The binder covered a surface of a flowering-plant (Mesangiospermae) protein phosphatase made up largely of β-strands, with adjoining loops and one face of a helix. Two binder strands paired with target strands through backbone hydrogen bonds, while a helix and a third strand added side-chain contacts. All structures and binding effects described here were computed, not measured.

Target sequence: MFNSNQALHVANIGDSGFIVIRNGAVYDKSSPGSHKFNYPCRIKRGDDPSKFVVVYRIDLDDGDVIVTATDGLFDNLYNREIASVVFKSLQANLKPEEIAAVLAVRAQEVGKSETGWSPFADAVQAAGYVGYTGGKLDDVTVIVSLVQKFSK

Starting binder sequence: ETLRLVPSSSSLLGVPAKKPSLTIIYLGDDDEDAEEFVDIFKAAYAAAGDGGSLIRASFTREELIEFADALAEAYGSPSLQ

The two are predicted to dock like this:
Amino acid sequence: MFNSNQALHVANIGDSGFIVIRNGAVYDKSSPGSHKFNYPCRIKRGDDPSKFVVVYRIDLDDGDVIVTATDGLFDNLYNREIASVVFKSLQANLKPEEIAAVLAVRAQEVGKSETGWSPFADAVQAAGYVGYTGGKLDDVTVIVSLVQKFSK
Amino acid sequence: ETLRLVPSSSSLLGVPAKKPSLTIIYLGDDDEDAEEFVDIFKAAYAAAGDGGSLIRASFTREELIEFADALAEAYGSPSLQ
């Protein structure tokens, strides 16, 4: 981690989000069910939708990967699966655009499936629908951002 | 020494989400940008309205403002006519 003033700032409303992957593992993330540091922006229901803004500040290291995506990704792939795909893709020298495409395709395949495990199925089961399986068909948009150190 | 983001994107269409969402990531200096970033984010969300799920990576204040203006043009201006 660099001792600089630069940080990743994230603002979020709704079910889109991000994860930061460091050395093949999830380092930090947005979460529909958990926020690690953004207490003042955990807003209850109110009149102004902008009151639901959640803000994050994350210190980054060279080589970190940020996956920013709509919920079509996060409902269908577990965070550890996303981290694994990113790690393996970097080992295979895939470019960030190629990694984003792999993630989007895998999320769509799960989303089309009526069987198997997914974060969405877990959430449905937790809501009382025991035995629910499959993904959630949805639009999938993914941005993969690679953190790089540079000098001028 | 400084950090930069090398962004990319991929999108596949499915059943469109009707519940609006927005996520913007921004690499910037803590002390000077945080309040302005949130203000621009709120303006971008208001401009997008019920436009669906959006995500963005931005590297400079100028890129962030350009995104918010593009949303206002795409969603706000036609709906006001």

Each mutant carried replacements in the binder and was compared with the incumbent, the best design up to that point.

Mutant 1, p.Ile24Arg with p.Phe41Trp, ranked far worse than the starting design. Binder Phe41 had rested against target Ala11, Asn12, Ile13 and Val53, and Ile24 had paired with the Ala11 backbone. No reliable complex was predicted, so added bulk and added charge remained only possible explanations.

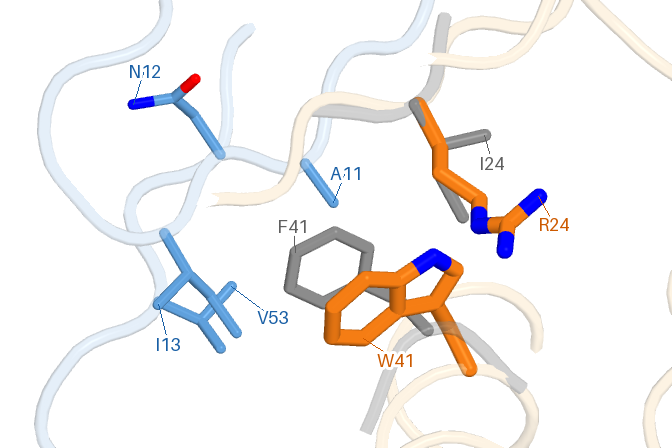
p.Phe41Trp and p.Ile24Arg beside target Ala11, Asn12, Ile13 and Val53, with old side chains gray, new ones orange and target residues blue. Only one of the repeated predictions is pictured each time, with dashes for its possible hydrogen bonds; the text follows the consensus of the predictions, so the two can differ.

Mutant 2 combined p.Ser10Val, p.Ala34Val and p.Ile55Val, and predicted binding was improved. In the binder's first strand, Val10 kept its backbone bond to target Val142 and reached Ala101 as well as Ala100, a nonpolar patch plausibly better suited to valine than serine. Val55 gave up target Val142 but held its other partners, while Val34 only grazed the target. This became the incumbent.

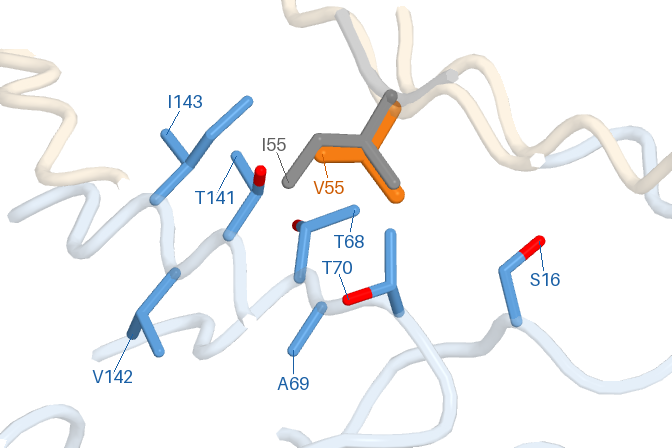
p.Ile55Val near target Thr68, Ala69, Thr141, Val142 and Ile143.

Mutant 3, carrying p.Ile24Arg, p.Ile25Leu and p.Ala57Gly, came out far behind in the prediction. Binder Arg24 and Leu25 preserved their predecessors' contacts, and Gly57 lost only a marginal one. Elsewhere, hydrogen bonds to target Ser16 and Asn5 disappeared, but the contacts did not clearly explain so large a drop.

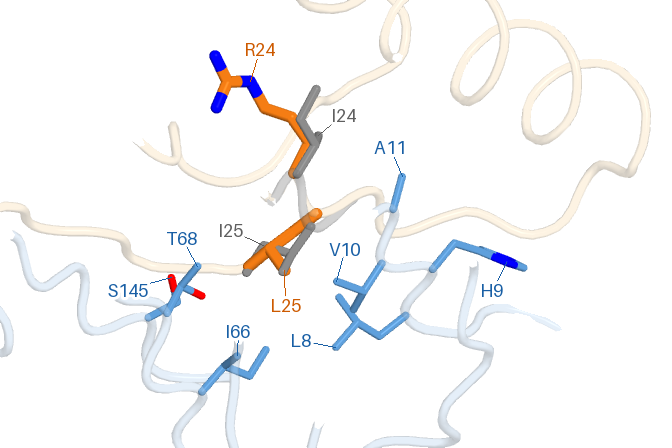
p.Ile25Leu and p.Ile24Arg near target Leu8, Val10, Ala11 and Ile66.

In mutant 4, p.Leu12Lys, p.Ile25Ser and p.Tyr45Arg were predicted to diminish binding sharply. Binder Lys12 lost target Val105 and Val140, Ser25 lost Ile66, and Arg45 lost Ile13. Each replacement put a polar or charged group where a hydrophobic contact had been, a likely shared cause.

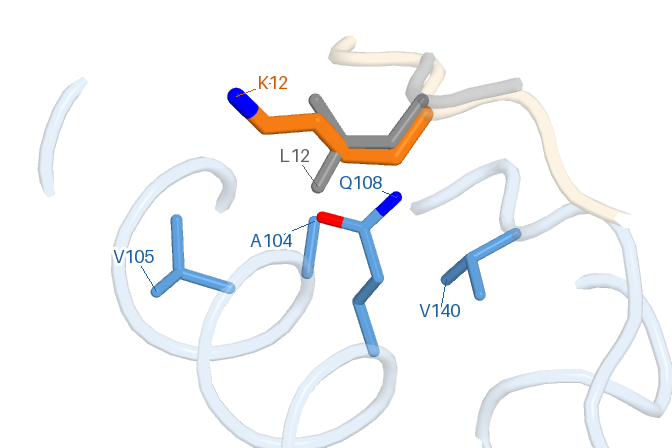
p.Leu12Lys among target Ala104, Val105, Gln108 and Val140.

Mutant 5, p.Thr2Arg with p.Ser8Ala, outperformed the incumbent in silico and succeeded it. The long side chain of binder Arg2 added contacts with target Gln6 and Phe150. Ala8 remained against target Pro96 and Glu97 and bonded to the Val144 backbone, so the serine's lost hydrogen bond to Glu97 appeared dispensable.

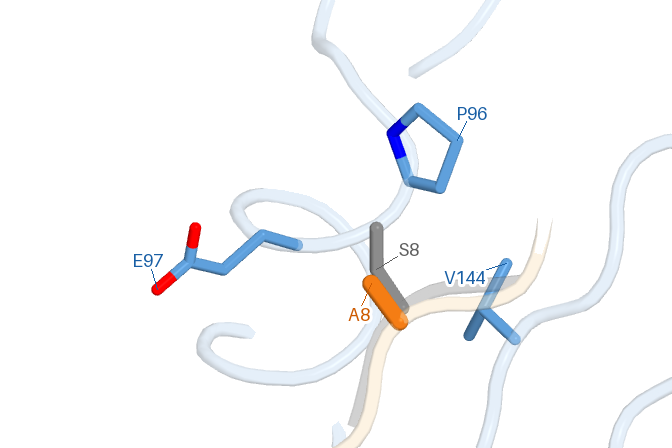
p.Ser8Ala beside target Pro96, Glu97 and Val144.

With p.Arg4Met and p.Leu22Ile, mutant 6 ranked worse. Binder Met4 lay against target Gln148 and Phe150 but could not reproduce the arginine's side-chain hydrogen bond to Gln148, which may have mattered. Ile22 retained the backbone pairing with target Ile13.

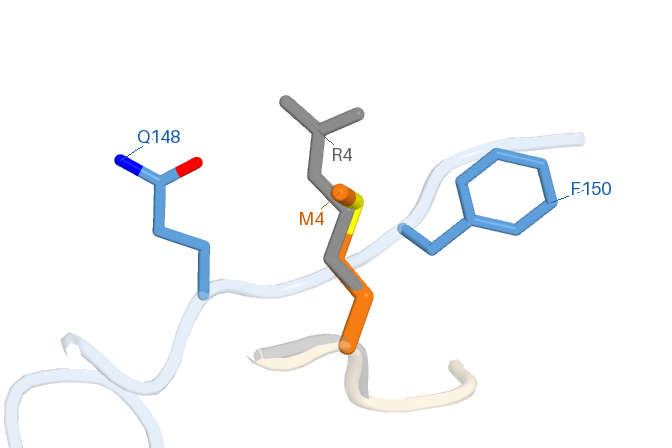
p.Arg4Met beside target Gln148 and Phe150.

Mutant 7 introduced p.Ala8Ser, p.Ile25Ala and p.Phe41Met, and predicted binding was reduced. Binder Ser8 regained its hydrogen bond to target Glu97, and Met41 kept the phenylalanine's partners. Ala25, however, hardly reached the hydrophobic patch of target Leu8, Val10 and Ile66 that isoleucine had covered, suggesting that it was too short.

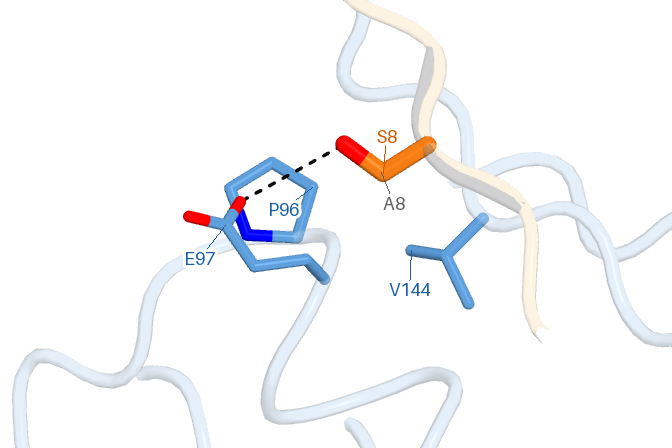
p.Ala8Ser beside target Pro96, Glu97 and Val144.

Mutant 8, bearing p.Arg2Thr, p.Leu3Gln and p.Pro20Ser, underperformed in silico. Binder Leu3 had nestled among target residues including Leu60, Val147 and Lys149, whereas polar Gln3 kept only a backbone hydrogen bond to Gln6. Thr2 surrendered the arginine's side-chain contacts, and position 20 remained peripheral. Looser packing at the binder's N-terminus was the probable cost.

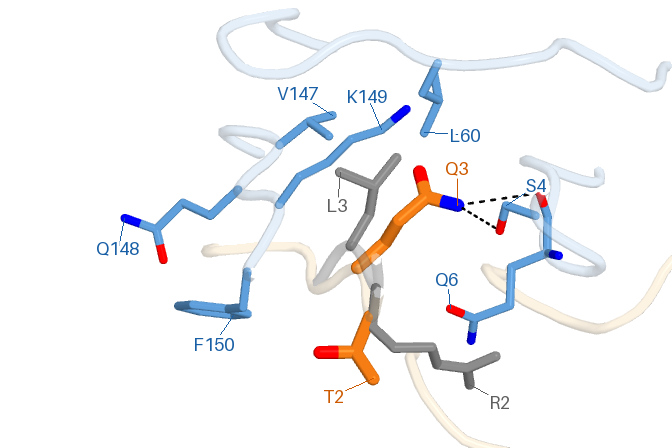
p.Leu3Gln and p.Arg2Thr near target Gln6, Leu60, Val147, Lys149 and Phe150.

The pair p.Lys19Arg and p.Phe41Val left mutant 9 behind in the prediction. Although still positively charged, binder Arg19 did not maintain the lysine's salt bridge with target Asp15. The small Val41 reached only target Ala11, abandoning Asn12, Ile13 and Val53. Either loss could have contributed.

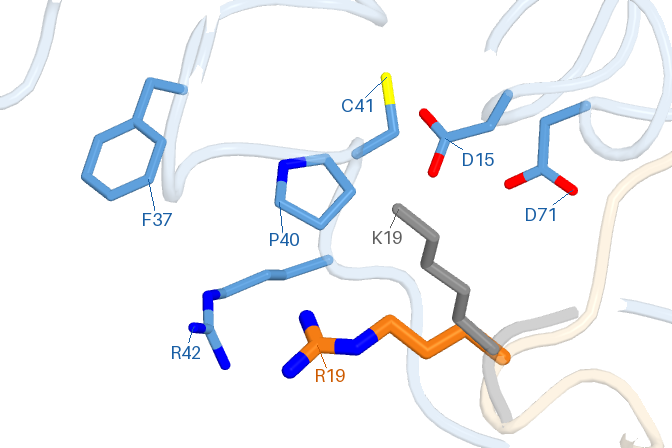
p.Lys19Arg near target Asp15, Pro40, Cys41 and Arg42.

Mutant 10, with p.Val15Pro, p.Phe41Met and p.Leu54Val, ranked worse. Proline lacks an amide hydrogen, and binder Pro15 lost the backbone bond to target Leu137 while keeping that to Asp139. Met41 again preserved its partners, though a flexible chain may fill the site less well than a ring. Position 54 stayed marginal.

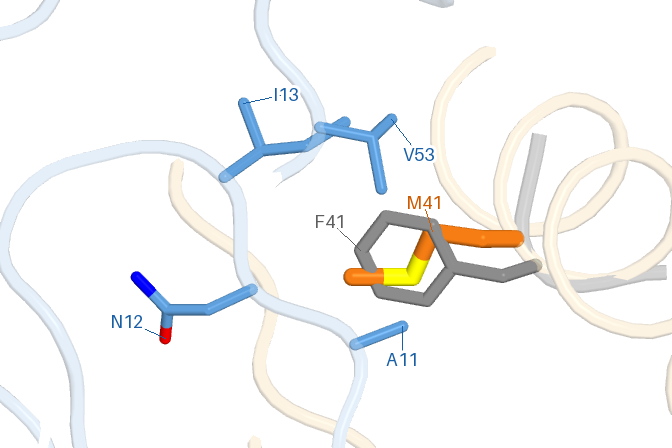
p.Phe41Met beside target Ala11, Asn12, Ile13 and Val53.

For mutant 11, comprising p.Leu13Phe, p.Phe41Val and p.Tyr45Val, predicted binding was reduced. Binder Phe13 kept the backbone bond to target Gln108, and Val45 still met Ile13 and Pro49. The clearest loss was at binder position 41, where valine once more contacted target Ala11 alone.

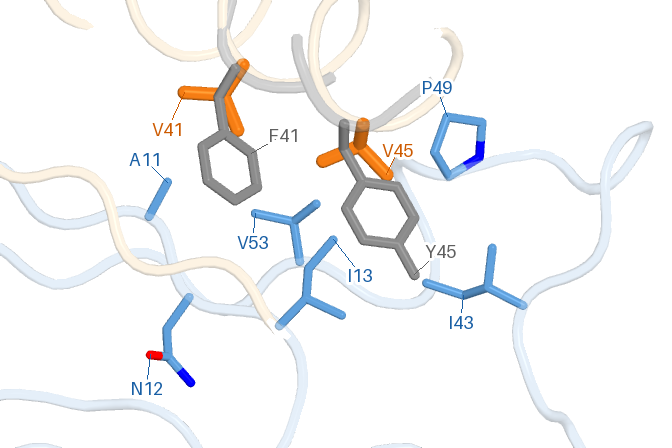
p.Phe41Val and p.Tyr45Val near target Ala11, Ile13, Pro49 and Val53.

Mutant 12 brought together p.Ala8Gly, p.Val10Ala and p.Lys42Arg, and predicted binding was essentially unchanged. Binder Gly8 lost contact with target Pro96 and Glu97, Ala10 retained Ala100 and Ala101, and Arg42 exchanged contact with Ser50 for a hydrogen bond to the Lys51 backbone. Losses and gains may have cancelled, and the incumbent stayed.

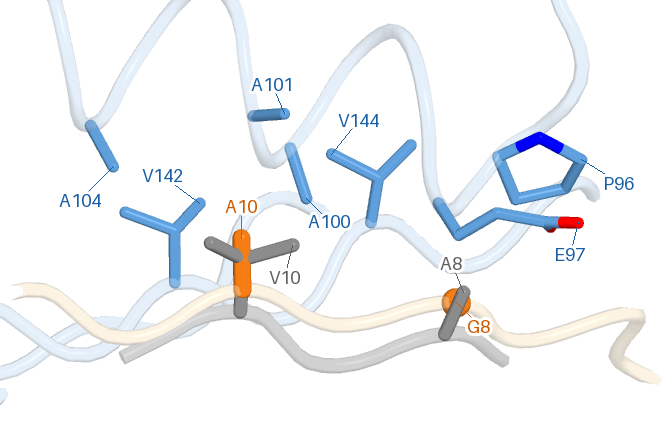
p.Val10Ala and p.Ala8Gly near target Pro96, Glu97, Ala100 and Ala101.

Mutant 13, with p.Ser21Asn, p.Phe41Leu and p.Ser79Ala, underperformed by a wide margin in silico. Binder Asn21 bonded to the backbone of target Asp15, giving up the serine's contact with Gly14 and hydrogen bond to Ser16. Leu41 reached only target Ala11, and position 79 lay off the interface. Weakening the second strand and the helix together might account for the size of the drop.

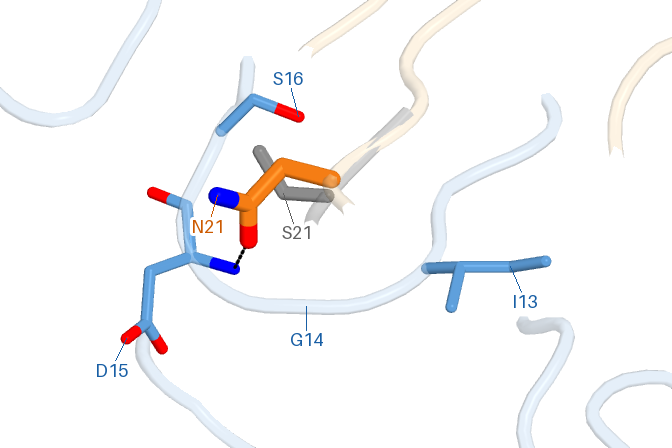
p.Ser21Asn beside target Ile13, Gly14, Asp15 and Ser16.

In mutant 14, p.Ser9Glu, p.Val15Arg and p.Asp30Ala were predicted to boost binding. The longer binder Glu9 settled against target Thr141 and Ile143, which serine had only brushed. Arg15 lost side-chain contact with target Leu137 but kept both backbone bonds. Ala30 traded a salt bridge with target Arg57 for a backbone hydrogen bond to it, and gained contact with Gln6. No single replacement could be credited, and all three passed into the new incumbent.

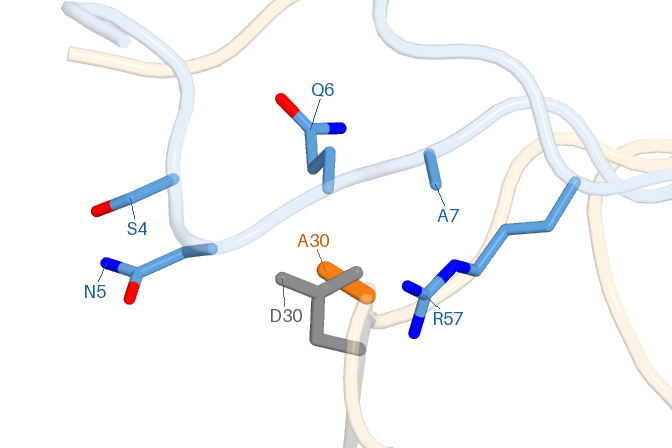
p.Asp30Ala near target Asn5, Gln6 and Arg57.

Mutant 15, carrying p.Leu13Pro, p.Lys19Pro and p.Ile24Val, ranked worse. Binder Pro13 and Val24 preserved their backbone bonds, but Pro19 forfeited the salt bridge with target Asp15. Binder Arg15 also lost its bond to target Leu137, perhaps because the prolines reshaped the loop.

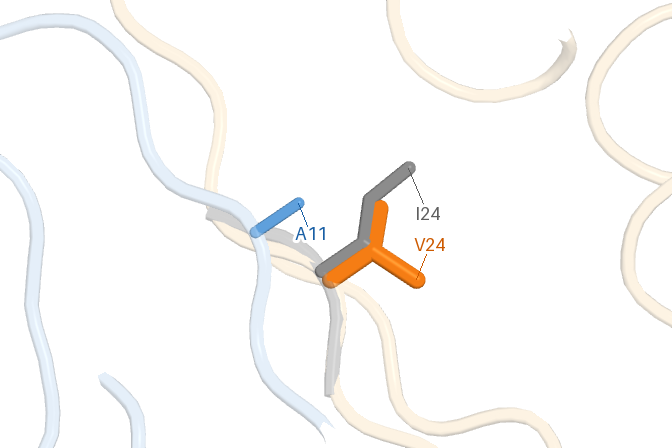
p.Ile24Val beside target Ala11.

Mutant 16 combined p.Arg2Glu, p.Ala8Gln and p.Tyr26Trp, and predicted binding was greatly reduced. Binder Glu2 swapped side-chain contacts with target Gln6 and Phe150 for a salt bridge with Lys152. Gln8 kept the alanine's partners, and Trp26 spread from target His9 onto Val10 and Ala11. Crowding by the larger residues was conceivable, but the contacts alone did not explain the result.

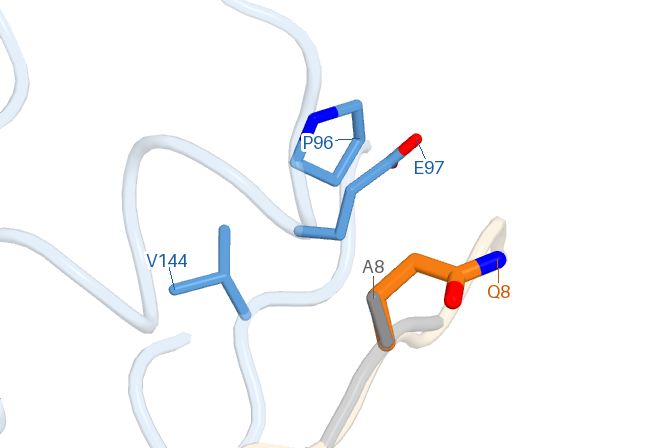
p.Ala8Gln beside target Pro96, Glu97 and Val144.

With p.Leu27Ile, p.Val38Leu and p.Phe41Glu, mutant 17 came out far behind in the prediction. Binder Ile27 gained firmer contact with target Gln6 and Leu60, while Leu38 lost a marginal one. Glu41 scarcely met target Ala11 and Val53, and its charge was presumably ill suited to this largely nonpolar site.

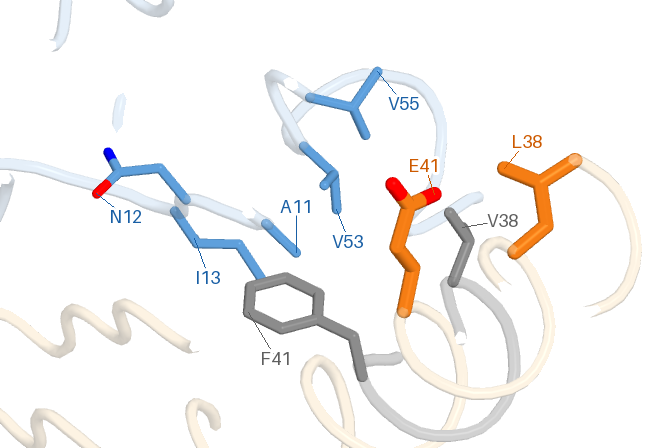
p.Phe41Glu and p.Val38Leu near target Ala11, Ile13, Val53 and Val55.

Mutant 18, comprising p.Arg2Ile, p.Tyr45Val and p.Val55Leu, ranked far worse. Binder Ile2 kept only the backbone bond to target Phe150, and Val45 shifted from Ile13 to Pro49. Leu55 added target Thr70, yet binder Thr23 lost a backbone hydrogen bond to Ser16. These scattered losses may have accumulated.

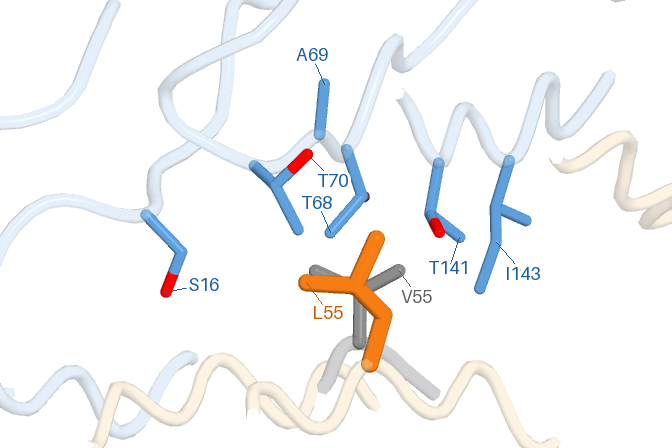
p.Val55Leu near target Thr68, Ala69, Thr70, Thr141 and Ile143.

Mutant 14 was therefore the best design overall, ranking far better than the start, with a confidently predicted interface. It carried p.Thr2Arg, p.Ser8Ala, p.Ser9Glu, p.Ser10Val, p.Val15Arg, p.Asp30Ala, p.Ala34Val and p.Ile55Val.

Final binder sequence: ERLRLVPAEVSLLGRPAKKPSLTIIYLGDADEDVEEFVDIFKAAYAAAGDGGSLVRASFTREELIEFADALAEAYGSPSLQ

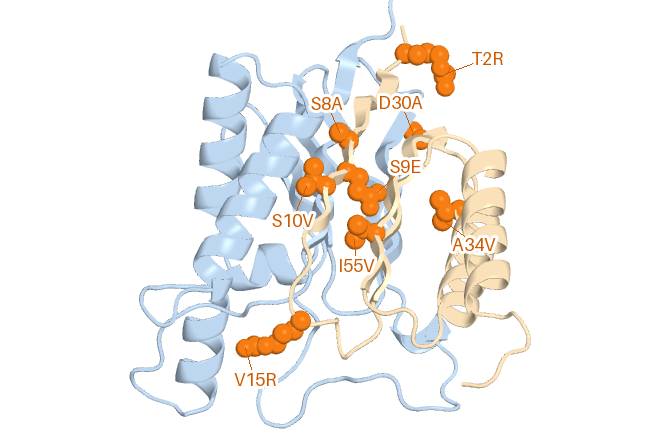
The final complex, with the target pale blue, the binder pale orange and side chains differing from the start as orange spheres.

Because replacements were always tested in groups, preferences at single positions remained inferences. The predictions favored a binder whose first strand and flanking loops paired with the target backbone from Leu137 to Phe150, and whose second strand paired from Ala7 to Ile13. On that framework they favored hydrophobic side chains: Leu3 against target Leu60 and Val147, Leu12 against Val105 and Val140, and Ile25 against Leu8, Val10 and Ile66. They also favored aromatic Phe41 and Tyr45 over target Ile13, and every mutant that replaced Phe41 fell behind. Small residues suited binder positions 8 and 10, facing the target helix, and valine sufficed at 55. The preferred polar residues were Arg2 beside target Phe150, Arg4 bonded to Gln148, Lys19 paired with Asp15, and Ser21 bonded to Ser16. The predictions argued against polar or charged groups in the hydrophobic sites, shrinking positions 25 or 41, arginine at 24, and proline in the loop between the binder's first two strands.